Student: The target is a PEPxxWA-CTERM sorting domain-containing protein: MRNTLRALCATAAAAVALTAASSASALTVTIYNDDLPLPAGQTMIEDFDAVNASGQFSFVGDANTFVRDGSLGLWDSVSAPPPGDTTNYFTITGGGKATLTSAEGMGSFSFFLGSPDNYNFVKFTDFSGNSVTLQGSQIWNATTGDNGDQSWGRRVSYNFDGSVIKTVEFSSTGNSFEFDSLASAPVPEPASWALMIMGFGTAGAMIRRRRTASTFA

The starting minibinder is: MKVKAEPIKIPPRRNQAVKKVEAGDYKILINVAFIDGELKVKHAEHAGKSPEHIEVELIVEGYEVTVYLIPDGFTPNPPSKGRKAKVKKL

Modelled complex:
């Protein structure tokens, strides 16, 4: 009876630990003053120029989303290129939404942020439908003294801390949300893949023990 | 002024594309997309000094797109009010 109660307590403690771990480390935000180099392990997915979403990635925008040429400068009252960006960039006007989808999942994601406004939103959703939405200053992890300063651009990177993200959804309720250069890293080849290998290895070891005992070899 | 641009395709994993065209002193951007299964001109803009009306013809997939730009009379709105485009399925 005591051993049964101890096993139940251990099971409950393990469940609590898993819940606490997943809530405590869902997202880490890092800010880079420069667009390049990309954060370690990330590959460019979409730069609205030579690199376009393909393979396991798709990028789809609605009627209020636009690719613009940064060299054309300000679109009066609508959109400005990210600071220092004379390449194509993406802009979302009020009510617009665009979604990056990864069929295989993302372990980290980054983009070059140009116009940080309080009506800009970034939503990350995993394969189970769990999501986190960042708004305004949360997008670049602003603190006192950090700014939505539009005089310089920044690459903002998110590490999902072991979570597997399926989609990144960009939206804005006002004019506008400007960004460029989407990049991601895959989920690191993983404890679960290693567990599969250990599972095959364990089964193989059991088979080898039988074969060794029977001199199969 | 009338300009024929090189054809473009919309990449398979995206719903939109841009075409950049230079015509005389103009630099022109045209943004096309499939919205609800229909090809639309989402945006067109230009920079340049010519007072001339600009007509750009563009083939996108199986569609003929014509965009009309007026140098001094074109006032963009979000989305650009007053720009005109025709889209014809070939």

Every structure and binding outcome here is computed rather than measured.

Does the binder mutation R13G weaken or strengthen its grip on the target?

Tutor: It strengthens the predicted grip. In a binder loop, R13 lies against target A53, S54 and S58 and hydrogen-bonds to the backbone of G55 and F57. Glycine gives up those contacts but keeps the backbone-to-backbone hydrogen bond with target F59. Lost contacts don't explain a gain, though glycine's flexibility may help the loop settle. This variant becomes the running best.

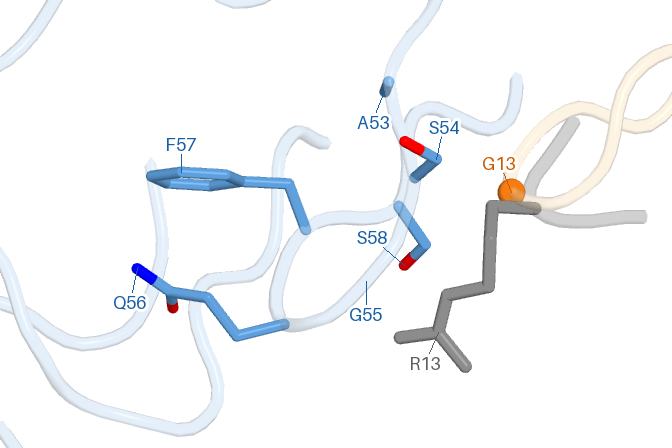
R13G beside target A53, S54, G55, F57 and S58, with the old side chain in gray, the new residue in orange and target residues in blue. Throughout, dashed lines are the polar contacts of just the one model drawn; the text follows the consensus of the predictions, so the two can differ.

Student: Is adding P12K favourable or unfavourable for binding?

Tutor: Neither; the prediction looks neutral. The loop proline only grazes target A53 and S54, and lysine only grazes A53, so neither seems to contribute much. The running best keeps P12.

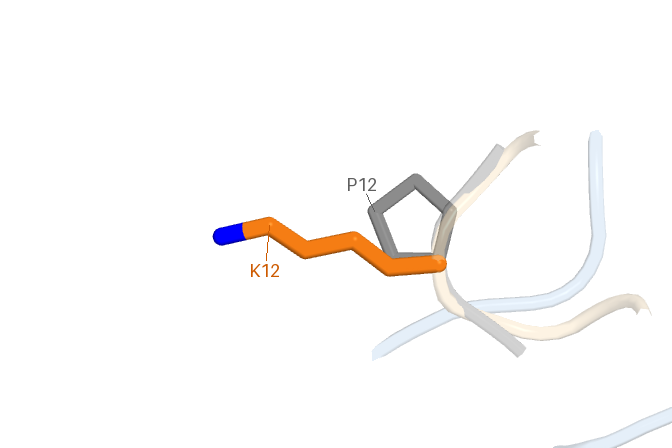
P12K, with no target residue close enough to be drawn.

Student: Is N31Q something I'd regret ordering?

Tutor: Probably; predicted binding gets worse. N31, on the binder's third strand, hydrogen-bonds to the backbone of target V67. Glutamine keeps that bond and adds contact with target F66 and V67, so the contacts don't account for the drop. Perhaps the longer side chain makes the same bond less comfortably. N31 stays.

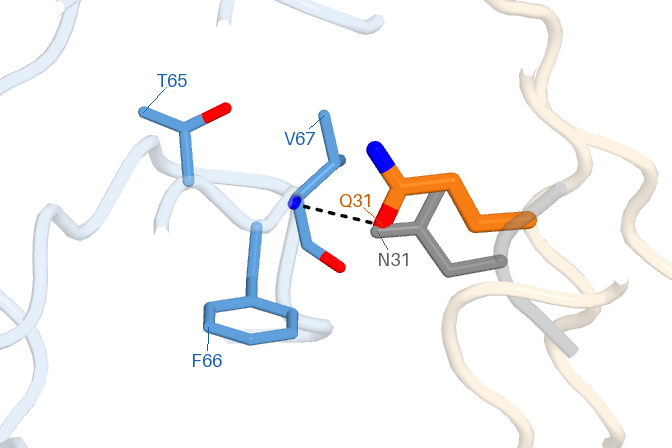
N31Q with target T65, F66 and V67.

Student: Real talk, is K20V bad news for binding?

Tutor: No, it's predicted to be neutral. K20, on the binder's second strand, forms a salt bridge with target D69 and a hydrogen bond with target N88. Valine loses both but still touches D69, while binder Q16 gains hydrogen bonds to target T65 and V67. Either those compensate or the lysine's bonds are worth little. The running best is unchanged.

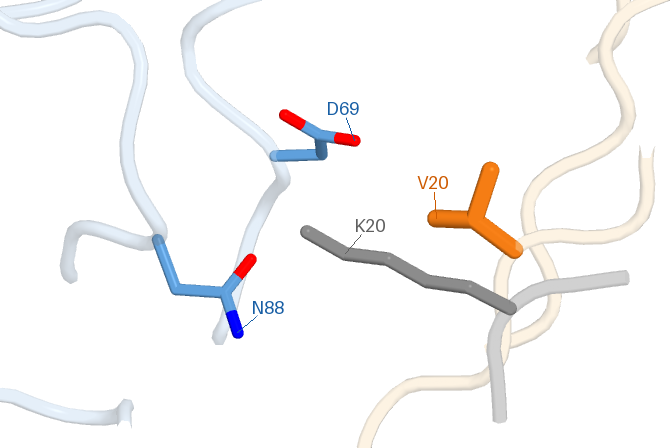
K20V with target D69 and N88.

Student: Pick the word for the N15Q variant's binding: stronger or weaker?

Tutor: Far weaker, by the prediction. From the binder's loop, N15 rests against target V60 and hydrogen-bonds to the backbone of G61. With glutamine, the binder cannot be placed reliably on the target, so there are no new contacts to interpret. Both side chains end in an amide, which suggests that the extra length is the problem. N15 stays.

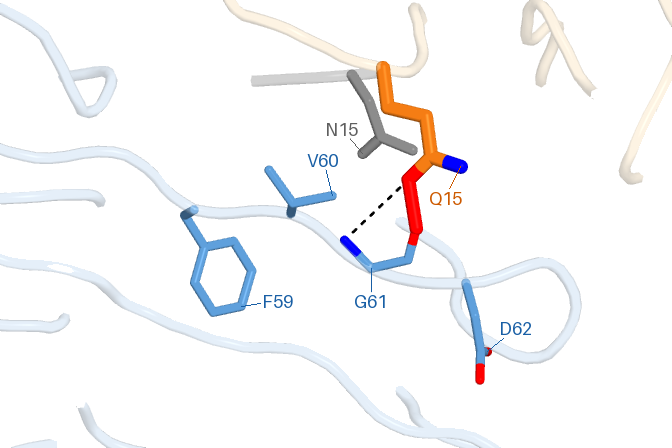
N15Q with target F59, V60, G61 and D62.

Student: Could you tell me whether Q16F weakens or strengthens the grip?

Tutor: It greatly strengthens the predicted grip. Q16, on the binder's second strand, only brushes target G61, T65, V67 and F90. Phenylalanine nestles against target F48, F59, V67 and F90. That hydrophobic, largely aromatic patch offers little to a polar amide, and covering it with a ring probably drives the gain. Binder N31 also comes to rest against target V67. The running best now carries R13G and Q16F.

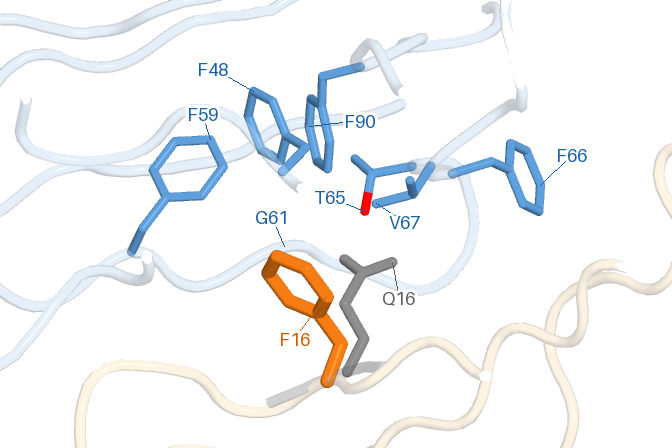
Q16F with target residues including F48, F59, V67 and F90.

Student: On that background, is K20E favourable or unfavourable?

Tutor: Neither; computed binding is about the same. Glutamate loses the salt bridge to target D69 and the hydrogen bond to N88, and puts a negative charge near D69. Water may screen the repulsion, or contacts gained by binder L29, I35 and E45 may offset it. The mutation is not carried forward.

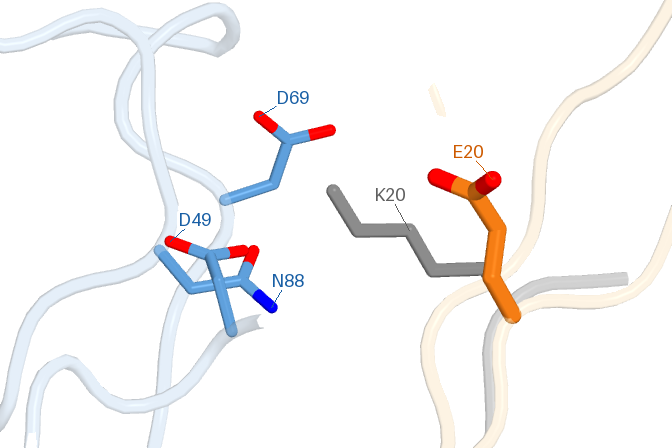
K20E with target D49, D69 and N88.

Student: Would I regret ordering E45F, binding-wise?

Tutor: Not really; predicted binding is essentially unchanged. E45, on the binder's fourth strand, makes a salt bridge with target R68, hydrogen-bonds to the backbone of D69 and touches L72. Phenylalanine instead lies against target F66, R68 and W75. It looks like an even trade of polar bonds for aromatic contact, and the running best keeps E45.

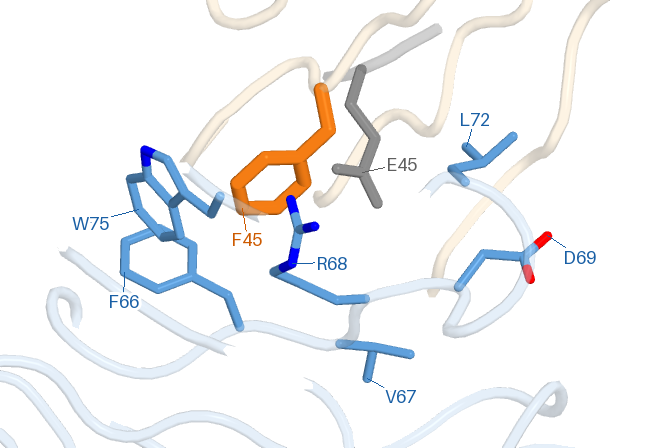
E45F with target F66, R68, D69, L72 and W75.

Student: Is K20H bad news for binding?

Tutor: No, the modelled effect is neutral. Histidine keeps the hydrogen bond to target N88 and sits against D69 without the salt bridge. Since valine and glutamate also leave the outcome level, that charge pair seems dispensable. K20 stays.

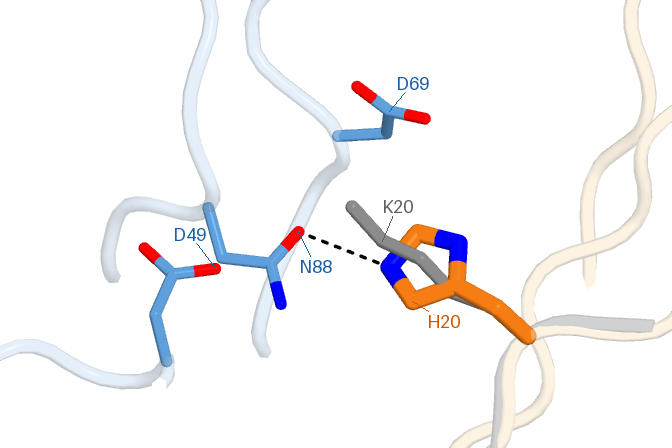
K20H with target D49, D69 and N88.

Student: Which word fits the N15Y variant's binding, stronger or weaker?

Tutor: Weaker, as modelled. Tyrosine still meets target V60 but loses the hydrogen bond to the G61 backbone. Binder G13 also loses the backbone bond to target A53 that it has in the running best. The bulky ring apparently cannot replace the small amide and may nudge the loop aside. N15 stays.

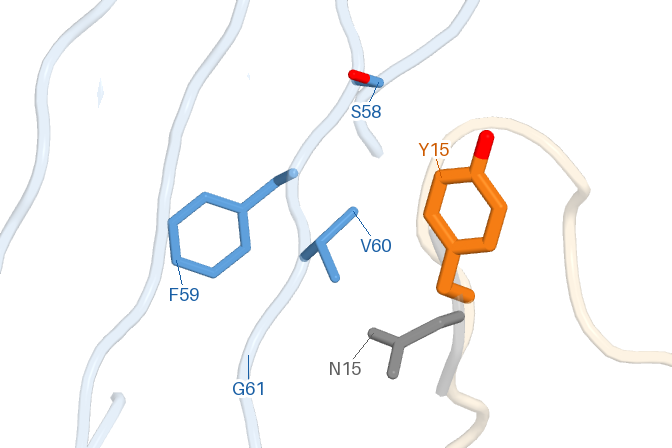
N15Y with target S58, F59, V60 and G61.

Student: Does K81R weaken or strengthen the binder's hold?

Tutor: Neither, the predicted hold is essentially unchanged. Position 81 is in a binder loop where neither lysine nor arginine makes lasting contact with the target, and the charge is preserved. The running best stays as it is.

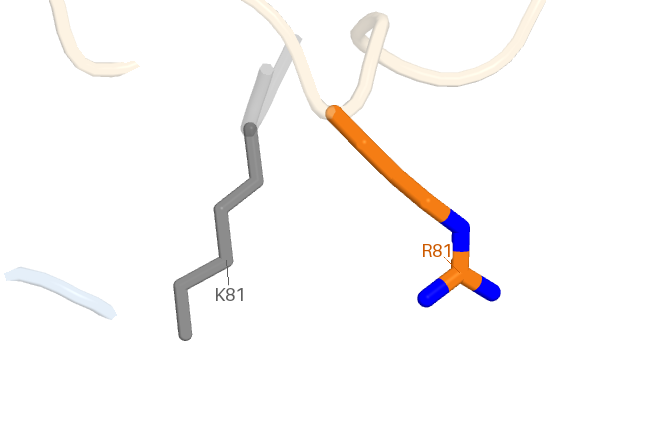
K81R, with the old binder laid onto the new pose and no target residue close enough to be drawn.

Student: Tell me whether I35L is favourable or unfavourable for binding.

Tutor: Neither; it looks neutral in the prediction. I35, on the binder's third strand, leans on target D62, and leucine reaches both D62 and A63. These side chains have the same size and similar hydrophobicity, and this target loop seems to accept either shape. I35 stays.

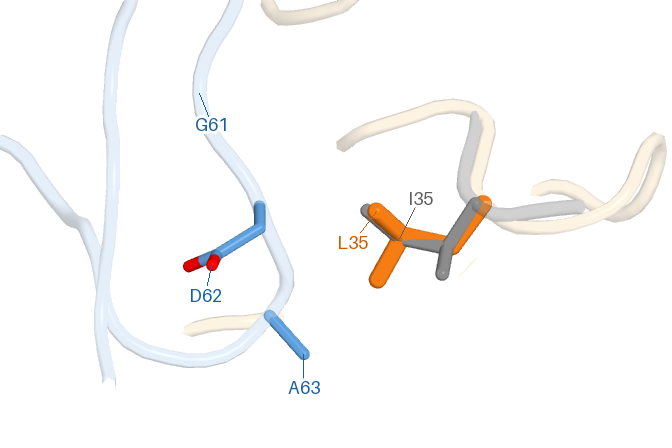
I35L with target G61, D62 and A63.

Student: Is N15I a mutation I'd regret ordering?

Tutor: Probably; predicted binding gets far worse. Isoleucine keeps contact with target V60, but its side chain cannot hydrogen-bond to G61. Binder F16 also loses contact with target V67, and binder K42 with target A63. A side chain that branches close to the backbone may disturb how the neighbouring residues sit. The running best keeps N15.

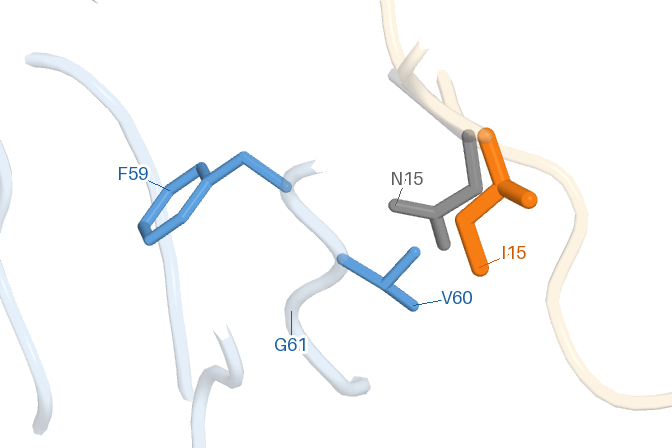
N15I with target F59, V60 and G61.

Student: Honestly, is G13L bad news?

Tutor: No, it's neutral news for predicted binding. Leucine keeps the backbone bond to target F59, loses the one to A53, and lies along S54, G55, F57 and S58. Glycine is therefore not essential, and flexibility alone is unlikely to explain its advantage over arginine. Arginine's charge or length may simply suit this spot poorly. G13 stays.

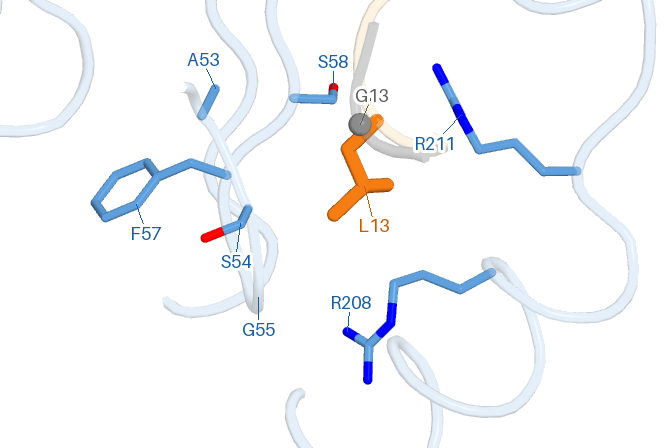
G13L, with the old binder laid onto the new pose and target residues including A53, S54, G55, F57 and S58.

Student: Stronger or weaker for the N15K variant?

Tutor: Weaker, according to the prediction. Lysine touches target V60, but the bond to the G61 backbone disappears, as does the bond between binder G13 and target A53. Lysine can donate hydrogen bonds, so the likely issue is that its donor sits too far out on a flexible chain. N15 stays.

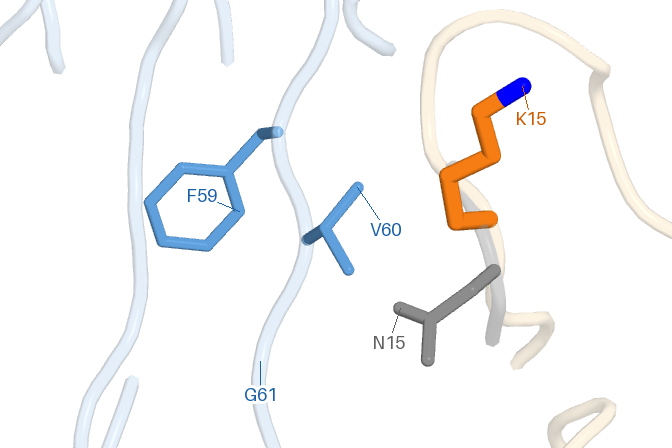
N15K with target F59, V60 and G61.

Student: Would L29Q weaken or strengthen the grip?

Tutor: Neither, the computed grip is about the same. L29, on the binder's third strand, rests against target R68 and D69. Glutamine exchanges that contact for a hydrogen bond to the backbone of target V67, apparently of similar worth. The running best keeps L29.

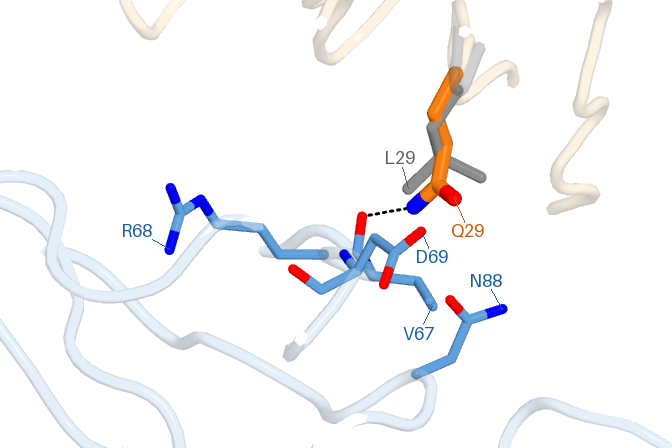
L29Q with target V67, R68, D69 and N88.

Student: Is N15V favourable or unfavourable for binding?

Tutor: Unfavourable in the prediction. Like isoleucine, valine keeps contact with target V60 and loses the G61 hydrogen bond, while binder F16 slips away from target V67. The missing bond is a plausible shared cause, though the contacts don't clearly explain why isoleucine costs more. N15 stays.

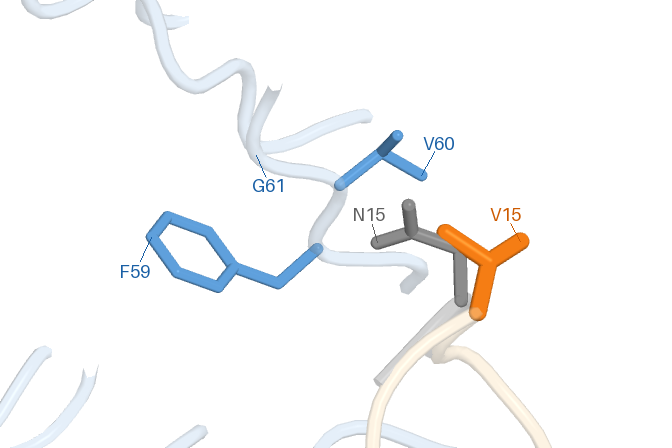
N15V with target F59, V60 and G61.

Student: Would I regret ordering I35V?

Tutor: Not really; binding is expected to stay about level. The smaller valine touches target A63 where isoleucine touches D62. Together with the leucine variant, this suggests a loose fit that tolerates several aliphatic shapes. I35 stays.

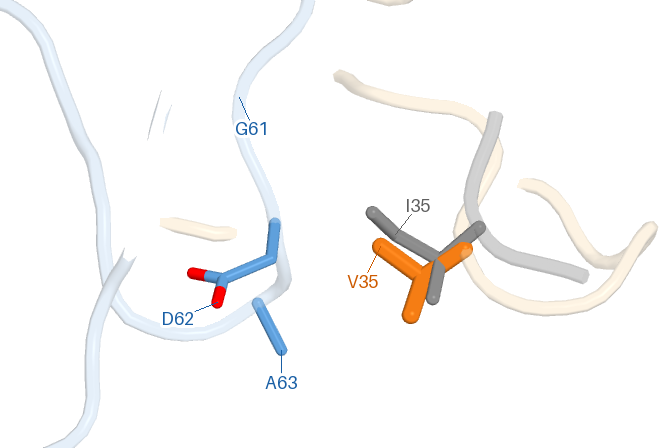
I35V with target G61, D62 and A63.

Student: Which variant is best overall?

Tutor: The one carrying R13G and Q16F. Its predicted binding is far better than the starting design's, and its interface is modelled with confidence.

Its sequence is: MKVKAEPIKIPPGRNFAVKKVEAGDYKILINVAFIDGELKVKHAEHAGKSPEHIEVELIVEGYEVTVYLIPDGFTPNPPSKGRKAKVKKL

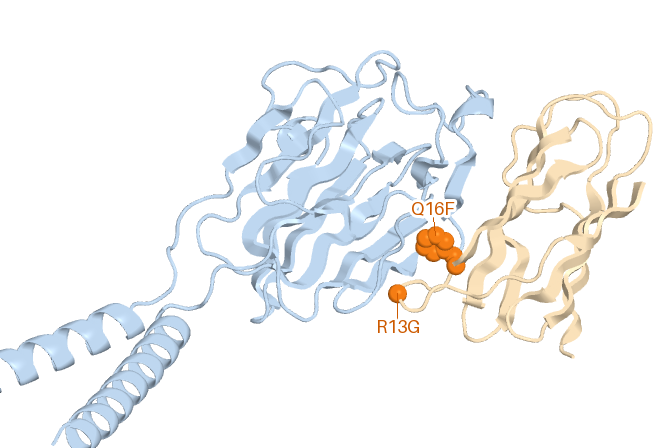
The whole final complex, with the target in pale blue, the binder in pale orange and the changes from the start, R13G and Q16F, as orange spheres.

Student: So what does this target want from a binder?

Tutor: The predictions favour phenylalanine at binder position 16, covering target F48, F59, V67 and F90. Next to it they favour asparagine at 15, whose short amide reaches the backbone of target G61. Tyrosine, lysine and valine there all lower predicted binding, and glutamine and isoleucine lower it greatly. Asparagine is also preferred to glutamine at binder position 31, facing the backbone of target V67, so avoid lengthening either amide. At binder position 13, glycine is favoured over arginine and leucine does about as well as glycine, with the backbone bond to target F59 present in each.

Binder positions 20, 29, 35 and 45 touch the target but tolerate the mutations tried, even those that remove a salt bridge, while the mutations at 12 and 81 make little difference. Binder R14, V18, K42 and H43 also contact the target, but no variant tests their importance. Above all, the predictions favour an aromatic ring on the target's hydrophobic patch, with short amides bonding to the target backbone nearby.